# Reshaping a nanobody against a Hamiltosporidium enzyme

The target is a putative N-acetyltransferase from Hamiltosporidium, possibly a single domain of it. All structures here are computer predictions, and every effect is calculated at their interfaces rather than measured.

Target sequence: MEYENKIIFEHTSIKNILEMIKIDKLIYPLKYRKTFYGQLCNSQVKHGYLFLLDQKYIGCCSYEIDKECSNAYIMTFGIVNTFRRKGIGKICLEKLEKKLLNEFGIPIFRLHVQTSNSEALSFYKKNGYEVIKIEESYYRNILPKSAYFLEKSFLI

Starting nanobody: QVQLVESGGGLVQAGGSLRLSCTASGRVSGIKMNAWFRQAPGKEREFLATVLVASDSTYYMDSVKGRFTISRDKGKNTVYLQMDSLKPEDTAVYYCTALVKIGSYKKYWGQGTQVTVSS

Folding the sequences together gives this model.
Amino acid sequence: MEYENKIIFEHTSIKNILEMIKIDKLIYPLKYRKTFYGQLCNSQVKHGYLFLLDQKYIGCCSYEIDKECSNAYIMTFGIVNTFRRKGIGKICLEKLEKKLLNEFGIPIFRLHVQTSNSEALSFYKKNGYEVIKIEESYYRNILPKSAYFLEKSFLI
Amino acid sequence: QVQLVESGGGLVQAGGSLRLSCTASGRVSGIKMNAWFRQAPGKEREFLATVLVASDSTYYMDSVKGRFTISRDKGKNTVYLQMDSLKPEDTAVYYCTALVKIGSYKKYWGQGTQVTVSS
Repeated sequence: MEYENKIIFEHTSIKNILEMIKIDKLIYPLKYRKTFYGQLCNSQVKHGYLFLLDQKYIGCCSYEIDKECSNAYIMTFGIVNTFRRKGIGKICLEKLEKKLLNEFGIPIFRLHVQTSNSEALSFYKKNGYEVIKIEESYYRNILPKSAYFLEKSFLI
Repeated sequence: QVQLVESGGGLVQAGGSLRLSCTASGRVSGIKMNAWFRQAPGKEREFLATVLVASDSTYYMDSVKGRFTISRDKGKNTVYLQMDSLKPEDTAVYYCTALVKIGSYKKYWGQGTQVTVSS
């Protein structure tokens, strides 16, 4: 909990979206489309945060809210390698979950992890996410195409 | 099916207090979460507070934290919103909700109760 009060979430906007693009390039091998980033600035249902520690951007995330089913889908979430310390990713994930619960009353969080990505799977499982199913043809343009569908519920 | 009936709204002076009630009927054993929302004229509906049935954990929007308290009476299938230190900007229609698992999750809404805070 040492970093919990020091990490600041900055909502994505036209003023900072280029910083998110830079962070995503450091974290992911994939390049997201310009429309994806545009939606994080303008959409009522798709949102993004940059994570700041000591005035440095250390990671980011994006999510989509389903108000009817009271869940959020985490589209991206990551910490820059040079800032990966014990507990920083966990702190940011927990702050995101708590923020969505406090701001929108969202108690259910969902995401996909490519089946080859054992590090991400382990991270989410340690943070209370469960594998609900495997979707064999989830990805269209990368191999393997299969993904684990994970869910965390505060309702249990 | 779950039905929700709110009560306790009304007119109150700034600085005053009001307690809202929301009584659930129907398949109440499936309720997993209760919440309160409000909608002021010309504004979008906003989340205020929630209580999770399994853990009794509560969460609050920052603007009402310390002033509003959500609670449950299991025996009466009733959820309360205690509102203290009321301000004119708290004037709104207040809605209760229940999130119910019947196969999938479904959110149910009450009809709302008006709260008016005079200056």

Residues are numbered sequentially along each chain, without an antibody numbering scheme. The nanobody's framework F47 and CDR2 Y59 sit against a target helix around L101 to F104. CDR1 and CDR2 cover the target's P107 and its tail, F154 to I156, while CDR3 reaches target K67, S70, I108 and L155.

Each mutant is compared with the parent sequence, the best design up to that point. Substitutions always refer to the nanobody.

## 1. M33V

M33 in CDR1 rests on target P107 and L155. What happens with a shorter, branched valine?

Result: The mutant is expected to be a much weaker binder, and no reliable complex emerges. Valine branches close to the backbone, which may fit this spot poorly.

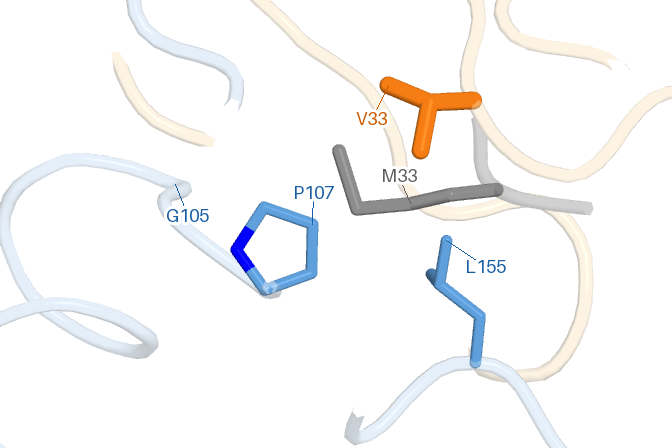
M33V beside target G105, P107 and L155, with the old side chain gray, the new one orange and target residues blue. Each close-up shows one of several predicted models, with close polar atoms joined by dashes; the discussion ignores those that don't recur across predictions.

## 2. T50F

T50 in CDR2 only grazes target L101. How does phenylalanine fare here?

Result: T50F is predicted to impair binding, leaving the nanobody's placement uncertain. There may be too little room for a ring.

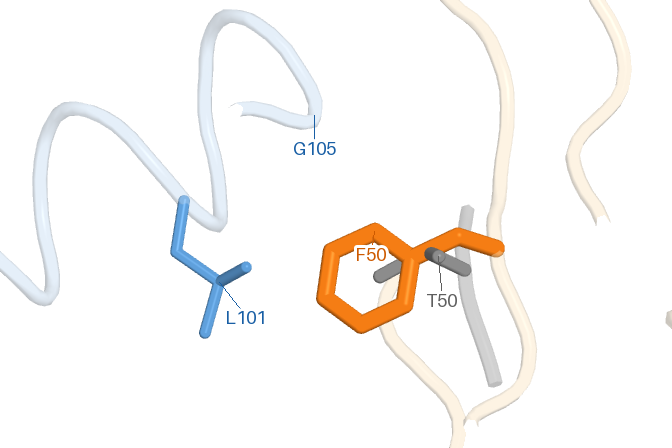
T50F near target L101 and G105.

## 3. S57E+K107R

S57 in CDR2 has no consistent target contact, while K107 in CDR3 hydrogen-bonds to target S70 and the backbone of K67. What does changing both do?

Result: The pair scores above the parent sequence and is carried forward. E57 also lacks a consistent partner, but R107 bonds to the backbone of target C69 and G105. Nanobody M33 gains contact with target G105, and nanobody L99 with target P107. Arginine's several hydrogen-bond donors could suit backbone carbonyls, though neither substitution is tested alone.

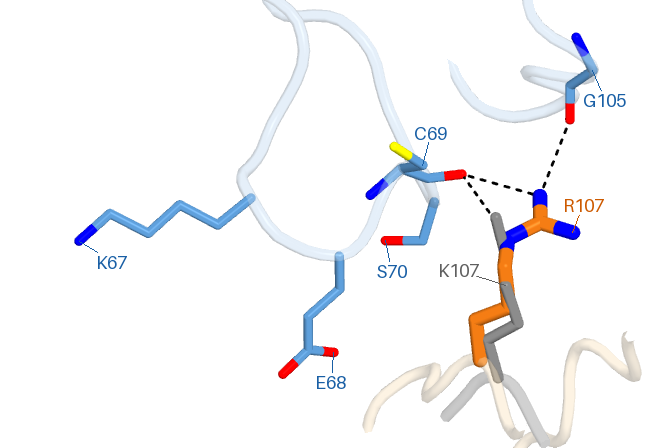
K107R with target K67, E68, C69, S70 and G105.

## 4. Y105H

Y105 in CDR3 lies against target I108 and L155. What if its ring becomes histidine's?

Result: Predicted binding is about unchanged, and tyrosine stays. Histidine keeps both contacts, suggesting that a smaller flat ring can serve.

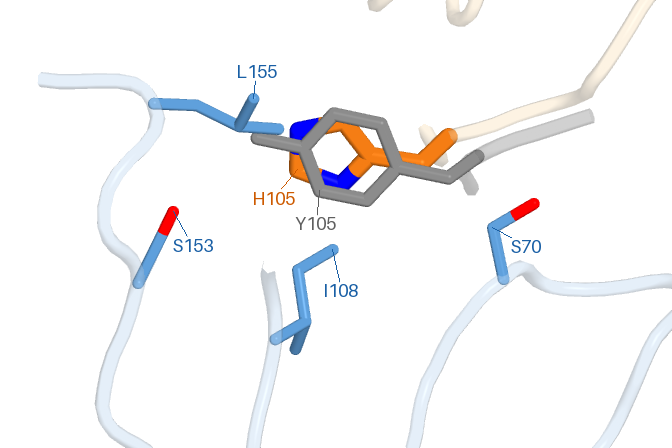
Y105H among target S70, I108, S153 and L155.

## 5. Y59E

Y59 in CDR2 now leans on target L101. What follows from making it acidic?

Result: The mutant scores level with the parent sequence and is not kept. E59 still touches L101 and forms a salt bridge with target K98, perhaps just offsetting the loss of the ring.

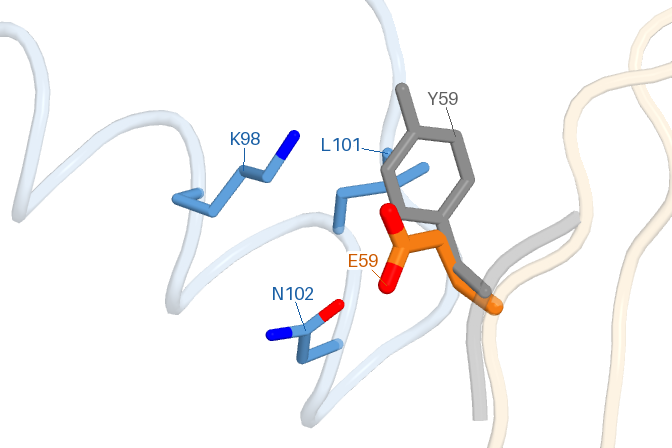
Y59E beside target K98, L101 and N102.

## 6. S104D

S104 in CDR3 makes no lasting contact with the target. Does aspartate change anything?

Result: S104D is predicted to improve binding and joins the parent sequence. D104 forms a salt bridge with target R110, the likely source of the gain. The backbone of nanobody R107 also bonds to target E68, while its bond to target G105 and the contact of nanobody L99 with target P107 disappear.

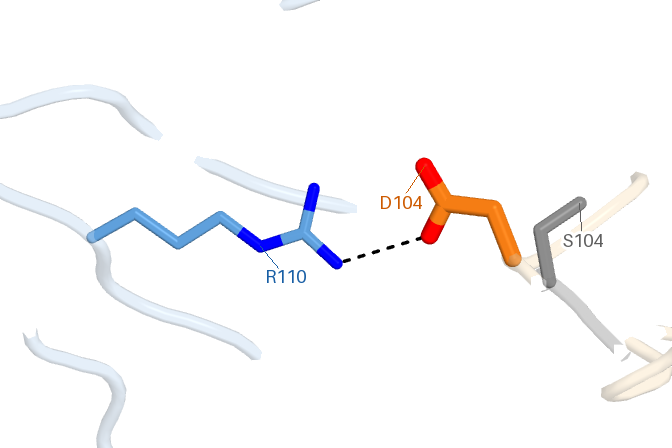
S104D near target R110.

## 7. R107G

Nanobody R107 hydrogen-bonds with target E68 and C69. What happens when its side chain is removed?

Result: The mutant scores far below the parent sequence, with no dependable docking position. Glycine cannot supply the side-chain bonds and may also loosen CDR3.

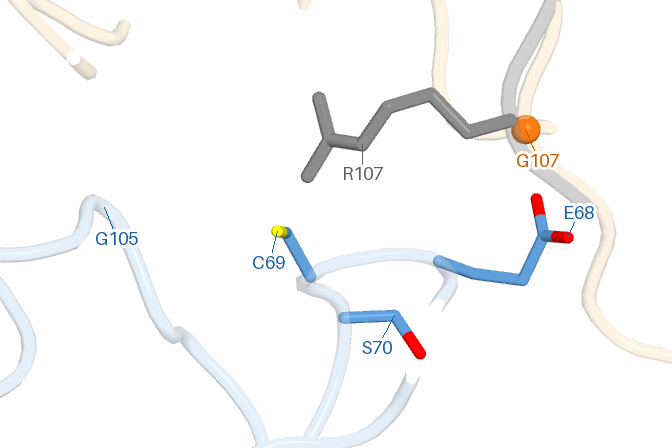
R107G laid onto the parent sequence's pose, with target E68, C69, S70 and G105.

## 8. Y105K

How does a flexible, positive lysine compare with nanobody Y105, which covers target I108 and L155?

Result: A weaker binder is expected. K105 keeps I108 and forms a salt bridge with target E151, but leaves L155. Despite some new contacts elsewhere, the nanobody loses its D104 bridge to target R110, its L52 contact with target F154 and its R107 backbone bond to target E68. The ring may help hold this arrangement together.

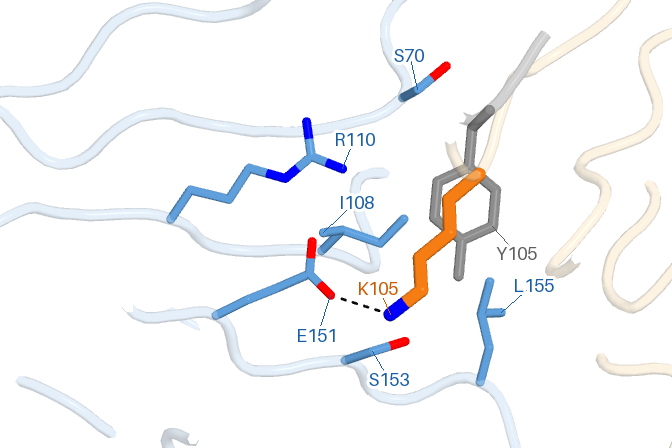
Y105K with target S70, I108, R110, E151, S153 and L155.

## 9. D104T

Nanobody D104 pairs with target R110. What is the effect of neutral threonine?

Result: D104T is predicted to impair binding. T104 finds no regular partner, and the backbone bond from nanobody R107 to target E68 goes too, although nanobody L99 gains packing. With serine also scoring below aspartate, the negative charge appears to matter.

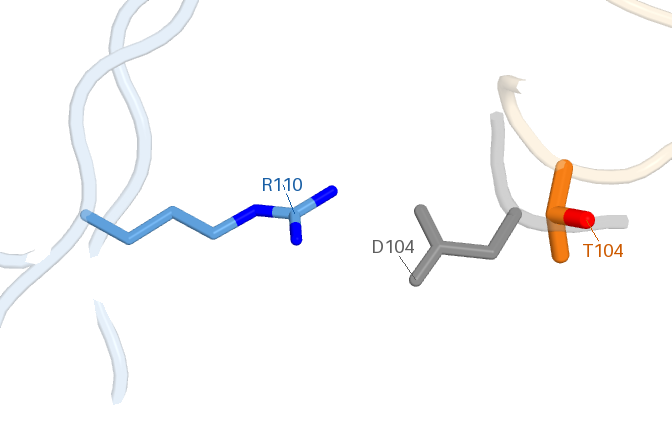
D104T near target R110.

## 10. Y105V

Nanobody Y105 meets two hydrophobic target residues, I108 and L155. How does valine perform against them?

Result: It scores below tyrosine. V105 touches both, yet the nanobody's D104 salt bridge and R107 backbone bond vanish, as with lysine. A flat ring seems to support the loop in a way that hydrophobicity alone does not.

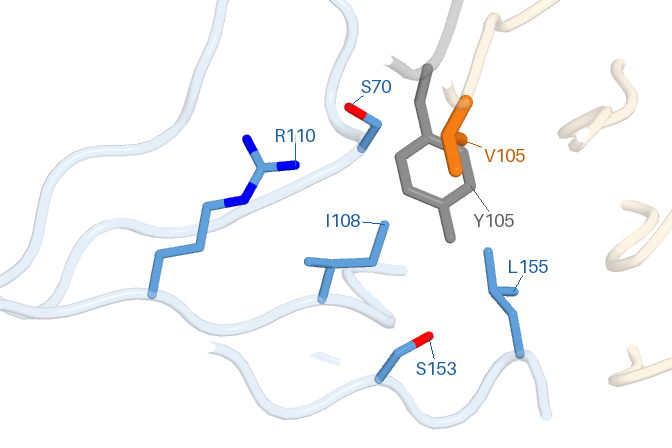
Y105V with target S70, I108, R110, S153 and L155.

## 11. M33A

Nanobody M33 now contacts target G105, P107 and L155. What comes of trimming it to alanine?

Result: The mutant is expected to be a stronger binder and becomes the parent sequence. A33 merely brushes L155, but the backbone of framework Y60 gains a hydrogen bond to target N102. A tiny side chain may let the nanobody settle closer to the helix, without valine's awkward branch.

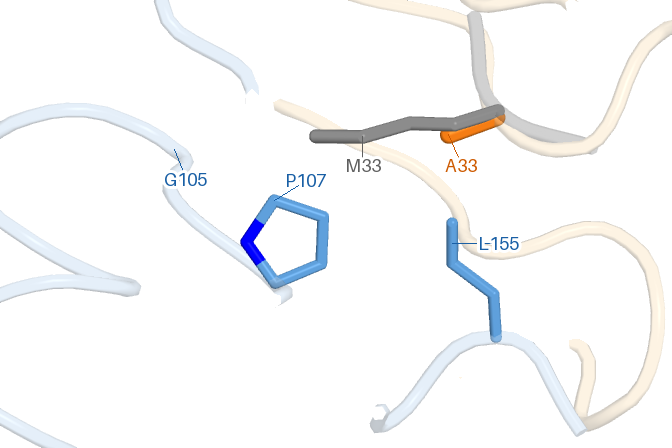
M33A beside target G105, P107 and L155.

## 12. R107F

What if phenylalanine replaces nanobody R107, with its bonds to target E68 and C69?

Result: Binding is predicted to be severely impaired, and the complex has no trustworthy arrangement. Like glycine, phenylalanine lacks side-chain donors, so bulk is apparently no substitute for hydrogen bonding.

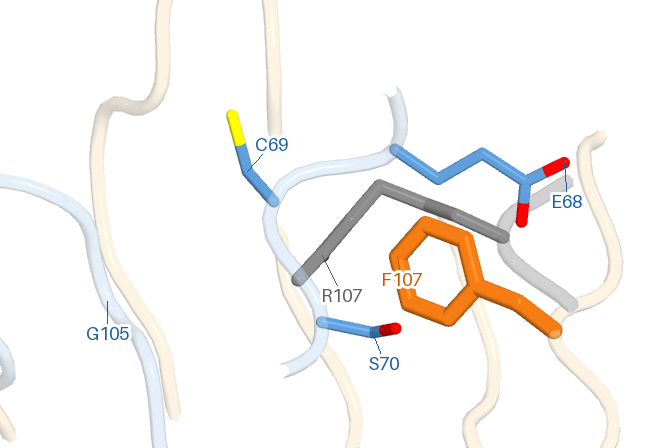
R107F with target E68, C69, S70 and G105.

## 13. A33F

Nanobody A33 makes only glancing contact with target L155. What does a large ring do there?

Result: A33F scores far below the parent sequence. F33 reaches target G105, P107 and L155, but the backbones of nanobody Y60 and M61 lose their bonds to target N102, and that of R107 its bond to target E68. The ring probably props the partners apart.

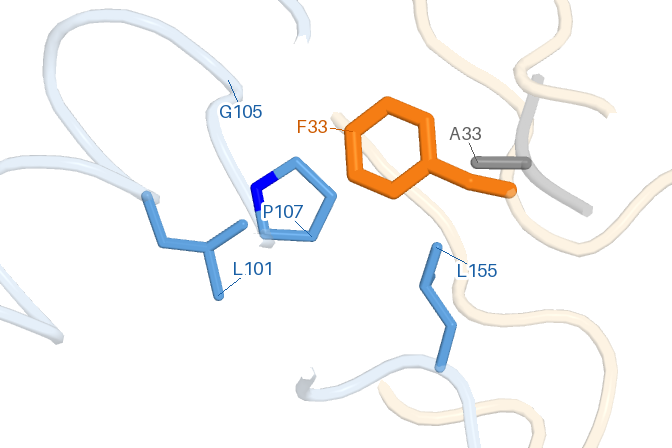
A33F among target L101, G105, P107 and L155.

## 14. Y59Q+L99Q

Nanobody Y59 now lies along target K98, L101 and N102, and L99 in CDR3 touches target S70 and P107. How do two glutamines compare?

Result: A far weaker binder is expected. Q59 retains only L101, while Q99 keeps its contacts and adds target L155 and a bond to the S70 backbone. The nanobody loses both backbone bonds to target N102 and its F47 contact with target E103, and its D104 nears the like-charged target E151. The interface may have shifted, but neither substitution can be singled out.

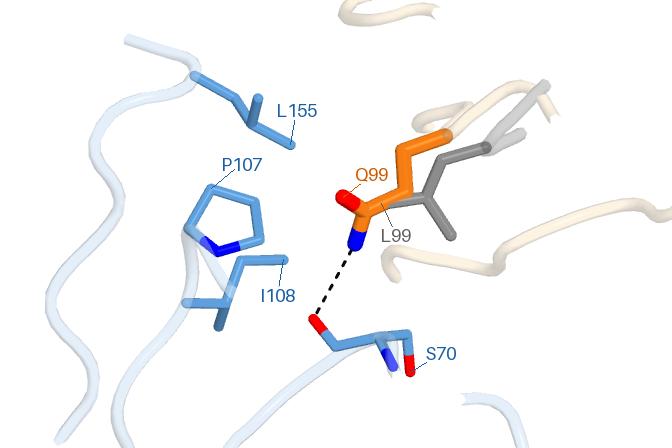
L99Q with target S70, P107, I108 and L155.

## 15. Y59W

Nanobody Y59 spans target K98, L101 and N102. What does tryptophan make of the same surface?

Result: Y59W is predicted to impair binding. W59 keeps all three contacts, but neighbouring Y60 and M61 lose their backbone bonds to target N102. The larger ring may hold that stretch away from the helix.

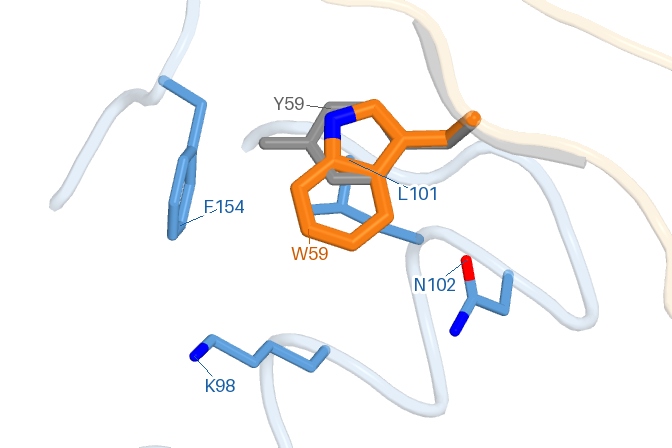
Y59W with target K98, L101, N102 and F154.

## What this target wants

The best design carries M33A+S57E+S104D+K107R. It scores far above the start, with a confidently predicted interface.

Final nanobody: QVQLVESGGGLVQAGGSLRLSCTASGRVSGIKANAWFRQAPGKEREFLATVLVASDETYYMDSVKGRFTISRDKGKNTVYLQMDSLKPEDTAVYYCTALVKIGDYKRYWGQGTQVTVSS

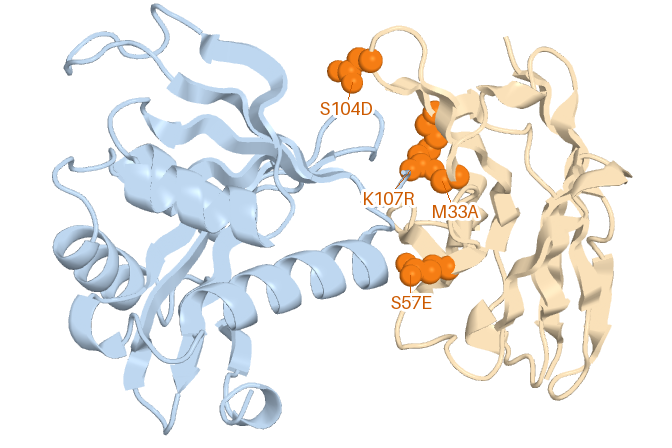
The final complex, with the target pale blue, the nanobody pale orange and side chains that differ from the start as orange spheres.

In CDR3, the predictions favor arginine at 107 for the target's E68 and C69 backbone, aspartate at 104 opposite target R110, and tyrosine or histidine at 105 over target I108 and L155. Nanobody L99 adds packing against target S70 and P107, while its K32 and L52 cover the target's tail.

Along the target helix, the modelled interface rests on nanobody F47 and Y59, with the Y60 and M61 backbones bonded to target N102. Alanine at 33 appears to allow this close fit, and glutamate at 59 was tolerated while 33 was still methionine.

The predictions argue against valine or phenylalanine at 33, phenylalanine at 50, tryptophan at 59, and the combination Y59Q+L99Q. They also disfavor removing the charge at 104, the ring at 105 or the hydrogen-bond donors at 107.